Design review of a minibinder against a DUF6129 domain-containing protein

Target, from Gammaproteobacteria: MLNEARIDEIVSLVSQRGLDESCVAMLRQTYDDTHFTYCMDDDMNASRPFKSCEGFNVYLVSSADHCSTLTPDPELASGLVLAEVIEE

Starting binder, 83 residues: GYYYKILLEKEKGYDRPLVIRVDGDKAIAIPRPYSSKKELERILKEIIKRGILASLSEEEFLRRLGELMKELGYRPIVIRVRQ

Backbone model:
């Protein structure tokens, strides 16, 4: 289950290592109870991120029995989207 | 109208999300083809089936779509995009 401390820890690791497929593979291995999706931020189509970081944005995902969707609420989140921001 | 963008990242994903355009009574998926033609075929088949049942509420449509994609081994994330 995600919480603010877990999310902060993940963001810190990504910021230190740099977001790429290798980083996400490490996260999946480290946090095997959390779903990680890696994509380009262009694919998020102007969705508002939960947290904007240098070089990437973080979105929270609710994985109920229904279709997974973005949520602004960490208490509902079971996964993250880590979206790479290219340029600037 | 609305578009649904579906992020399908099981291990290494597509370089673009699956896009489902809902316009009128039909849903049309325009996925980027990969070596996973079986998964694309299954998704398209189910999307068409749900289009035939288009009397379903959006919530139930997305629920059935999500359940099926999970049964097929994907972890879909649905993003609804307004025009």
């Amino acid at each position: 289950m995600l919480n603010e401390a877990r999310i902060d820890e993940i963001v810190s690791l990504v910021s230190q290592r740099g977001l790429d497929e290798s980083c996400v593979a490490m996260l999946r291995q480290t946090y095997d109870d959390t779903h990680f999706t890696y994509c380009m931020d262009d694919d998020m189509n102007a969705s508002r991120p939960f947290k904007s970081c240098e070089g990437f944005n973080v979105y929270l995902v609710s994985s109920a029995d229904h279709c997974s969707t973005l949520t602004p609420d960490p208490e509902l989140a079971s996964g993250l989207v880590l979206a790479e921001v290219i340029e600037e | 109208g609305y578009y649904y963008k579906i992020l399908l990242e099981k291990e290494k994903g597509y370089d673009r999300p699956l896009v489902i355009r809902v316009d009128g009574d039909k849903a049309i998926a325009i996925p980027r083809p990969y070596s996973s033609k079986k998964e694309l075929e299954r998704i398209l088949k189910e999307i068409i089936k749900r289009g035939i049942l288009a009397s379903l509420s959006e919530e139930e449509f997305l629920r059935r779509l999500g359940e099926l994609m999970k049964e097929l081994g994907y972890r879909p994330i649905v993003i609804r995009v307004r025009q």

The binder's fourth strand paired with the target backbone at Ser68 and lay against target Thr37, Met44, Val61 and Leu70. Its first strand reached target Arg28 and Asn45, and its second helix met target His66. All structures and effects described here were predicted by a model, and binding was never measured. Each step changed the best binder so far, called the parent sequence.

Step 1 combined L7A, E11L, K70L and R75A. Binder Leu7 and Glu11 had only grazed the target, while Lys70 hydrogen-bonded to the target backbone and Arg75 to target His35. The variant came out behind in the prediction, with no reliable pose. Lost hydrogen bonds may have contributed.

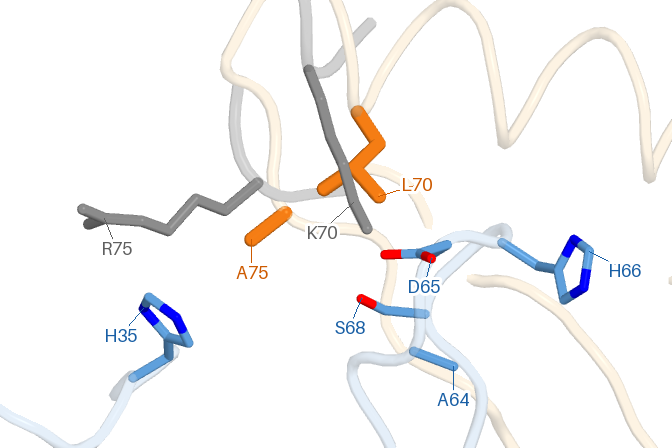
K70L and R75A overlaid on the parent pose near target His35, Ala64 and His66, with old side chains gray, new ones orange and target residues blue. Here and below, any dashes link polar atoms that lie close in one sampled model; the text goes by what most predictions agree on, which may be fewer bonds.

Step 2 made the swaps K5E, R63P, R75K and I77W. The old residues had touched target Asn45, His66, His35 and the Thr37/Val61 patch, respectively. The set was predicted to destabilize the complex, and the binder could not be placed confidently. Proline in a helix and a bulky tryptophan were both plausible liabilities.

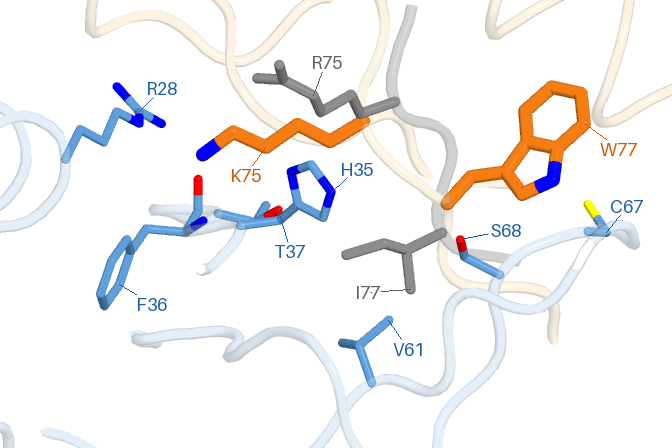
I77W and R75K overlaid on the parent pose near target His35, Thr37 and Val61.

Step 3 tried R63S, R75Y, I77H and V78Y, revisiting three of those positions and replacing a valine that lay against target Cys67. This was expected to be a weaker binder. Its placement was uncertain, perhaps because aromatic rings fitted poorly along the pairing strand.

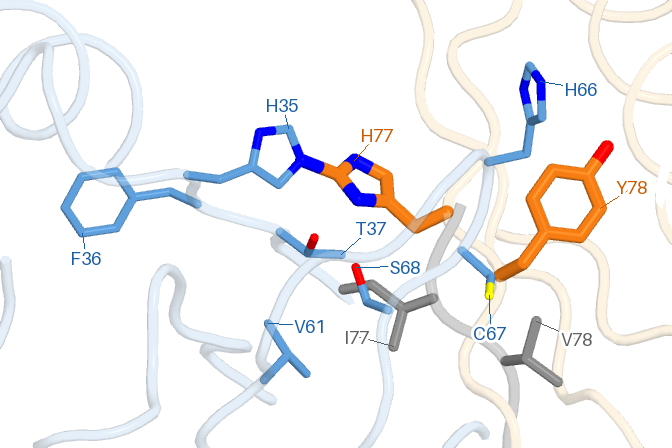
I77H and V78Y near target Thr37, Val61, Cys67 and Ser68.

Step 4 introduced Y2F and L7F in the first strand. Binder Tyr2 had no lasting contact, and Leu7 skimmed target Thr37, Cys39, Asp43 and Met44. The modelled interface improved greatly, and this became the parent sequence. Phe7 settled against target Cys39, Asp43 and Met44, and the pose shifted. Binder Glu9 traded target Arg28 and Tyr38 for a hydrogen bond to Thr37, while binder Tyr14 and Arg16 took up its former partners. The larger ring probably suited the sulfur-containing side chains, although L7F was not tested alone.

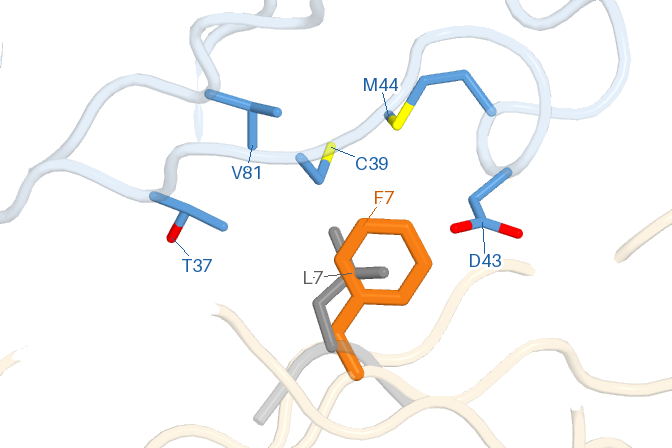
L7F near target Cys39, Asp43 and Met44.

Step 5 paired K5D with R16D. Binder Lys5 had bonded to target Asp43 and Asn45, and Arg16, in a loop, had engaged target Tyr38 and Glu84. The variant was predicted to bind much more weakly. Asp5 kept only the Asn45 hydrogen bond, and Asp16 found no steady partner. Replacing two salt bridges with acids facing an acidic surface was the likely cause.

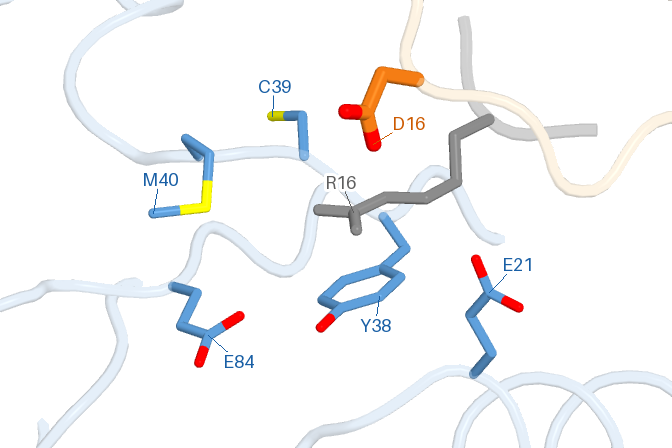
R16D near target Glu21, Tyr38 and Glu84.

Step 6 changed the same lysine with K5E and added P76A, where proline had touched target Cys67 and paired with Ser68. The prediction was essentially unchanged, and the parent sequence stayed. Glu5 kept the bond to target Asn45 but sat near the like charge of Asp43. Ala76 added a backbone hydrogen bond to target His66, and binder Arg16 gained a salt bridge to target Glu21. Gains may have offset repulsion. The tolerance of an acid here pointed toward R16D as the costlier swap in step 5.

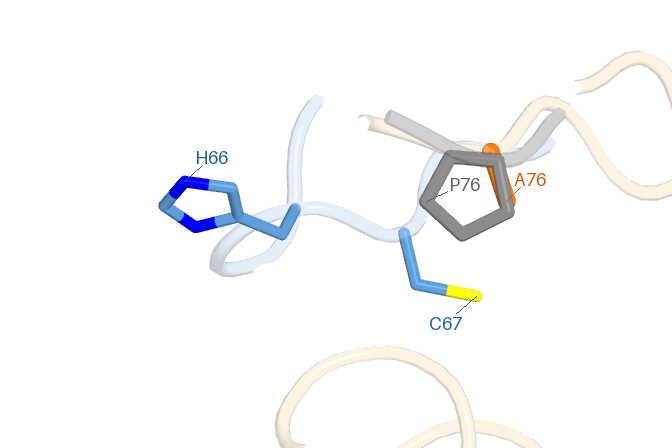
P76A near target His66 and Cys67.

Step 7 replaced that proline again, combining P76A with E67F, at a second-helix glutamate that had brushed target His66. The design came out far behind in the prediction. Phe67 made no stable contact, the pose moved, and binder Lys5 lost its salt bridge. Ala76 again made its extra backbone bond, so suspicion fell mainly on E67F.

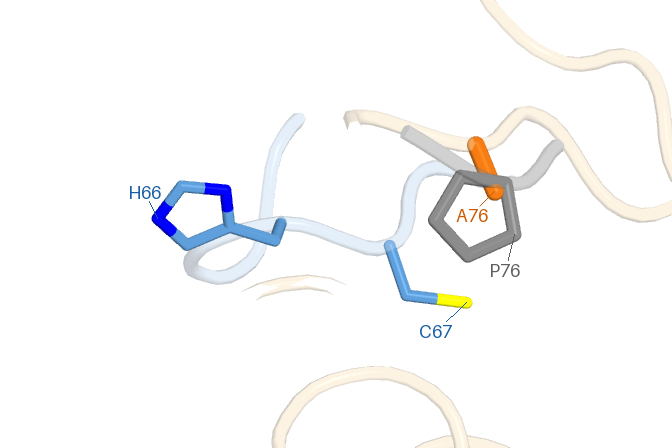
P76A beside target His66 and Cys67.

Step 8 made V19I and D23E in the second strand. Binder Val19 had rested on target Asp43, while Asp23 had no regular partner. The pair was predicted to stabilize the complex and was carried forward. Ile19 kept that contact, binder Lys5 added packing against target Asn45, and binder Tyr34 left target Met40. Isoleucine may have filled the space better, though the contacts said little.

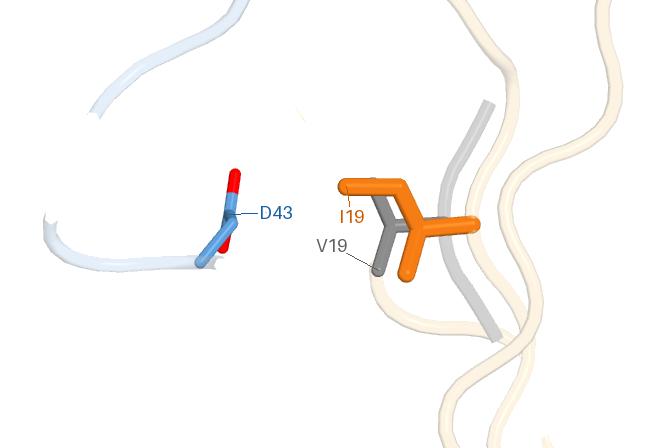
V19I near target Asp43.

Step 9 combined F7L, A27V, L40M and L62H. Binder Phe7 had covered target Cys39, Asp43 and Met44, Leu62 had touched target Cys67, and the other two lacked steady contacts. The variant was expected to be a stronger binder and became the parent sequence. Yet Leu7 made only glancing contact, His62 simply stayed on Cys67, and binder Lys5 lost its salt bridge. The contacts did not explain the gain, but Phe7 was evidently dispensable in this background.

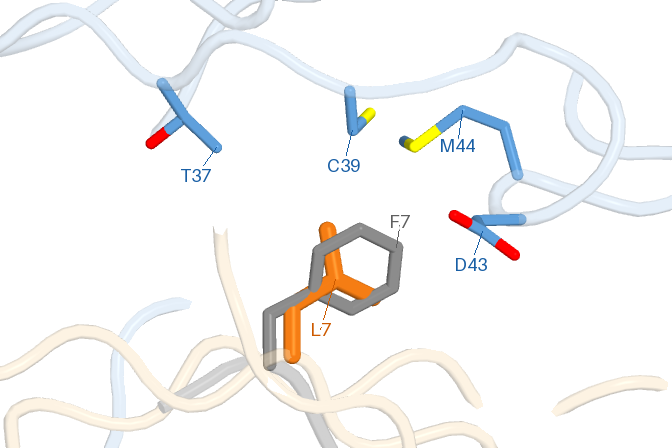
F7L near target Thr37, Cys39, Asp43 and Met44.

Step 10 tested E9T and R63E. Binder Glu9 had hydrogen-bonded to target His35 and Thr37, and Arg63 had leaned on target His66. The modelled interface deteriorated. Both new residues still packed against the target, but position 9 lost its hydrogen bonds, probably because threonine was too short.

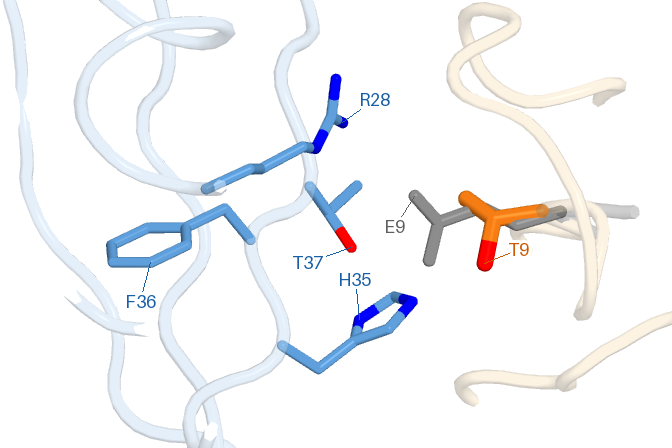
E9T near target His35 and Thr37.

Step 11 introduced K5N, R16L, R32W and G66H. Binder Lys5 had bonded to target Asp43 and Asn45, the arginines had formed salt bridges with target Glu21, Glu84 and Asp43, and the glycine had grazed target His66 and Cys67. Much weaker binding was predicted, and no dependable pose emerged. Stripping positive charge from opposite the target's acids was a likely contributor.

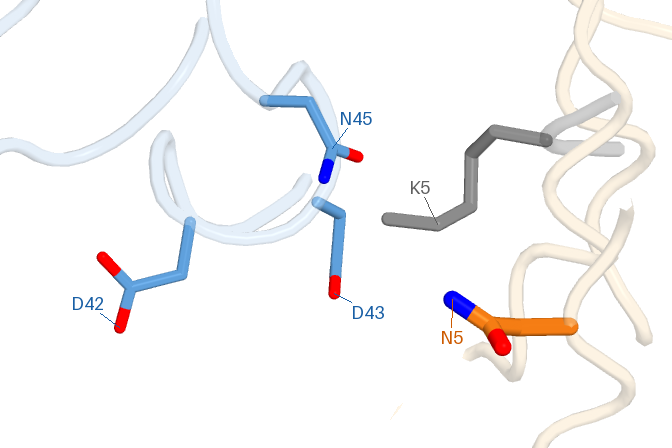
K5N overlaid on the parent pose near target Asp42, Asp43 and Asn45.

Step 12 made Y3H, Y14T, R75M and P76R. The old residues had met target Asn45, Arg28, His35 and Cys67/Ser68, respectively. The swaps were predicted to destabilize the complex severely. Arg76 gained a backbone bond to target His66, but His3 lost contact, Thr14 and Met75 hardly reached the target, and binder Lys5 lost its hydrogen bonds. These scattered losses apparently outweighed the extra strand pairing.

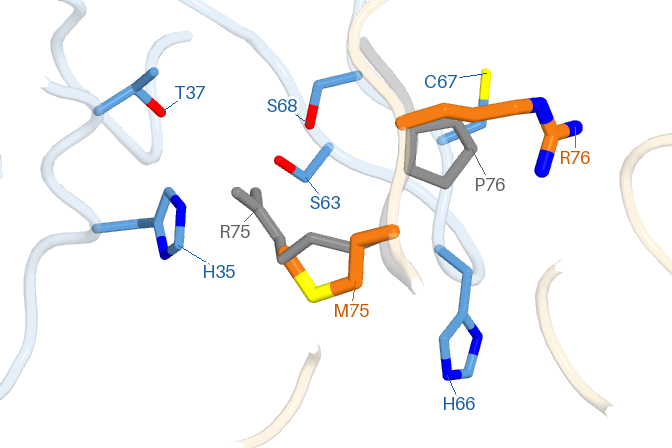
P76R and R75M near target His35, His66, Cys67 and Ser68.

Step 13 paired P17V with H62L. The loop proline had sat on target Thr37 and Cys39, and the histidine on target Cys67. The variant fell far behind in the prediction. Both replacements touched only lightly, and the pose shifted, breaking the hydrogen bonds of binder Tyr3 and Lys5. Since earlier parent sequences had carried Leu62, losing proline's rigidity seemed the likelier cause.

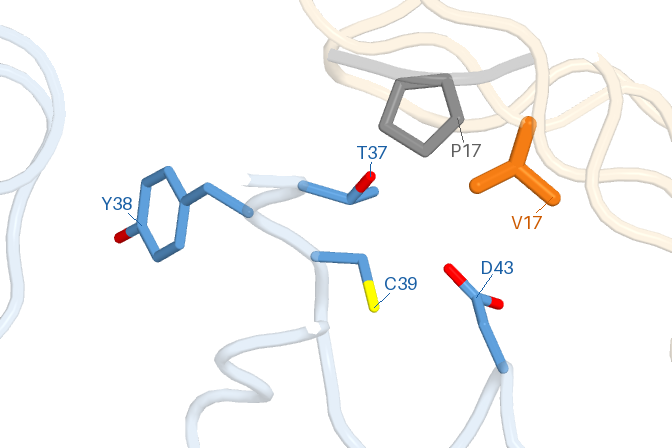
P17V near target Thr37, Cys39 and Asp43.

Step 14 combined H62R, R63A, R75L and V81I, at positions that had touched target Cys67, His66, His35 and Asn45, respectively. This was expected to be a far weaker binder. No trustworthy pose was found, so the cause remained unclear, although leucine could not have supplied Arg75's side-chain hydrogen bond.

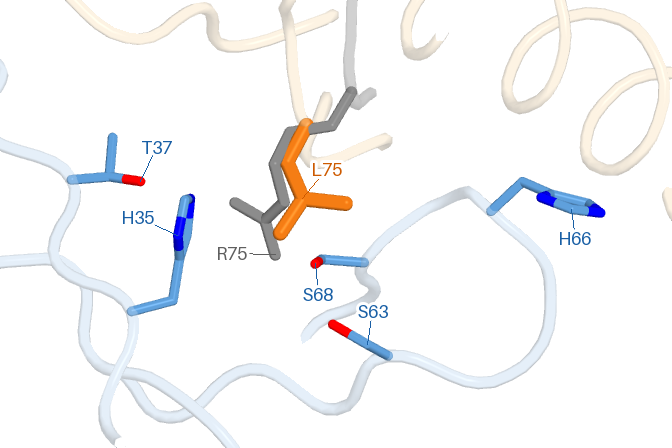
R75L near target His35, Thr37 and His66.

Step 15 tried G66A and I77M. Binder Gly66 had skimmed target His66 and Cys67, while Ile77 nestled against target Thr37, Val61 and Ser68. The modelled interface deteriorated sharply. Ala66 now pressed on target His66 and Met77 extended to target Val81, but binder Leu65 left target Cys67 and binder Lys5 lost its bond to target Asp43. The added bulk may have wedged the surfaces apart.

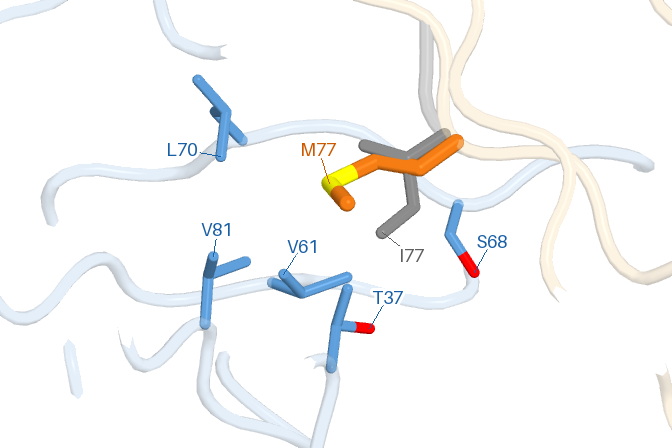
I77M near target Thr37, Val61, Ser68 and Val81.

Step 16 made Y3D and R75E, replacing the hydrogen-bond partners of target Asn45 and His35. The variant was predicted to bind far more weakly and had no well-defined pose. Losing those bonds while adding negative charge against an acidic target was a plausible reason.

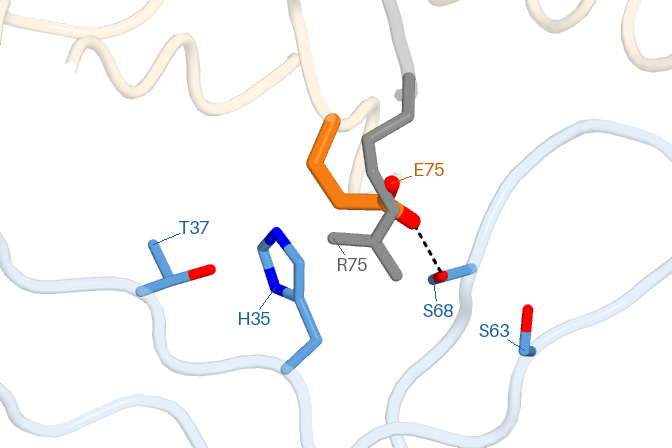
R75E near target His35, Thr37 and Ser68.

The best design came from step 9. It carried Y2F, V19I, D23E, A27V, L40M and L62H, with Leu7 restored, and came out far ahead of the start in the prediction, with a confidently modelled interface.

Final binder: GFYYKILLEKEKGYDRPLIIRVEGDKVIAIPRPYSSKKEMERILKEIIKRGILASLSEEEFHRRLGELMKELGYRPIVIRVRQ

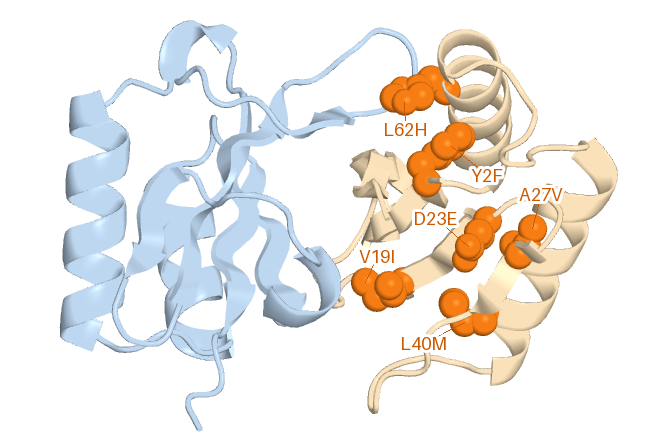
The final complex, with the target pale blue, the binder pale orange and side chains that differ from the start as orange spheres.

The predictions favored a binder strand paired with target Ser68 through positions 76 and 78, with branched aliphatic side chains at 77 to 79 covering target Thr37, Val61, Cys67, Met44 and Leu70. Around that core, they favored binder Arg16 and Arg32 opposite target Glu21, Glu84 and Asp43. Long hydrogen-bonding side chains held the edges, with binder Tyr3 and Lys5 at target Asn45, and binder Glu9 and Arg75 at target His35. Binder Tyr14, Pro17, Ile19, His62, Arg63 and Leu65 completed the packing, and position 7 accepted leucine or phenylalanine.

The predictions disfavored designs that replaced binder Arg16, Pro17, Arg75 or Ile77, shortened Glu9, or enlarged Gly66 or Glu67. Every swap was made alongside others, so these preferences remained inferences about individual positions.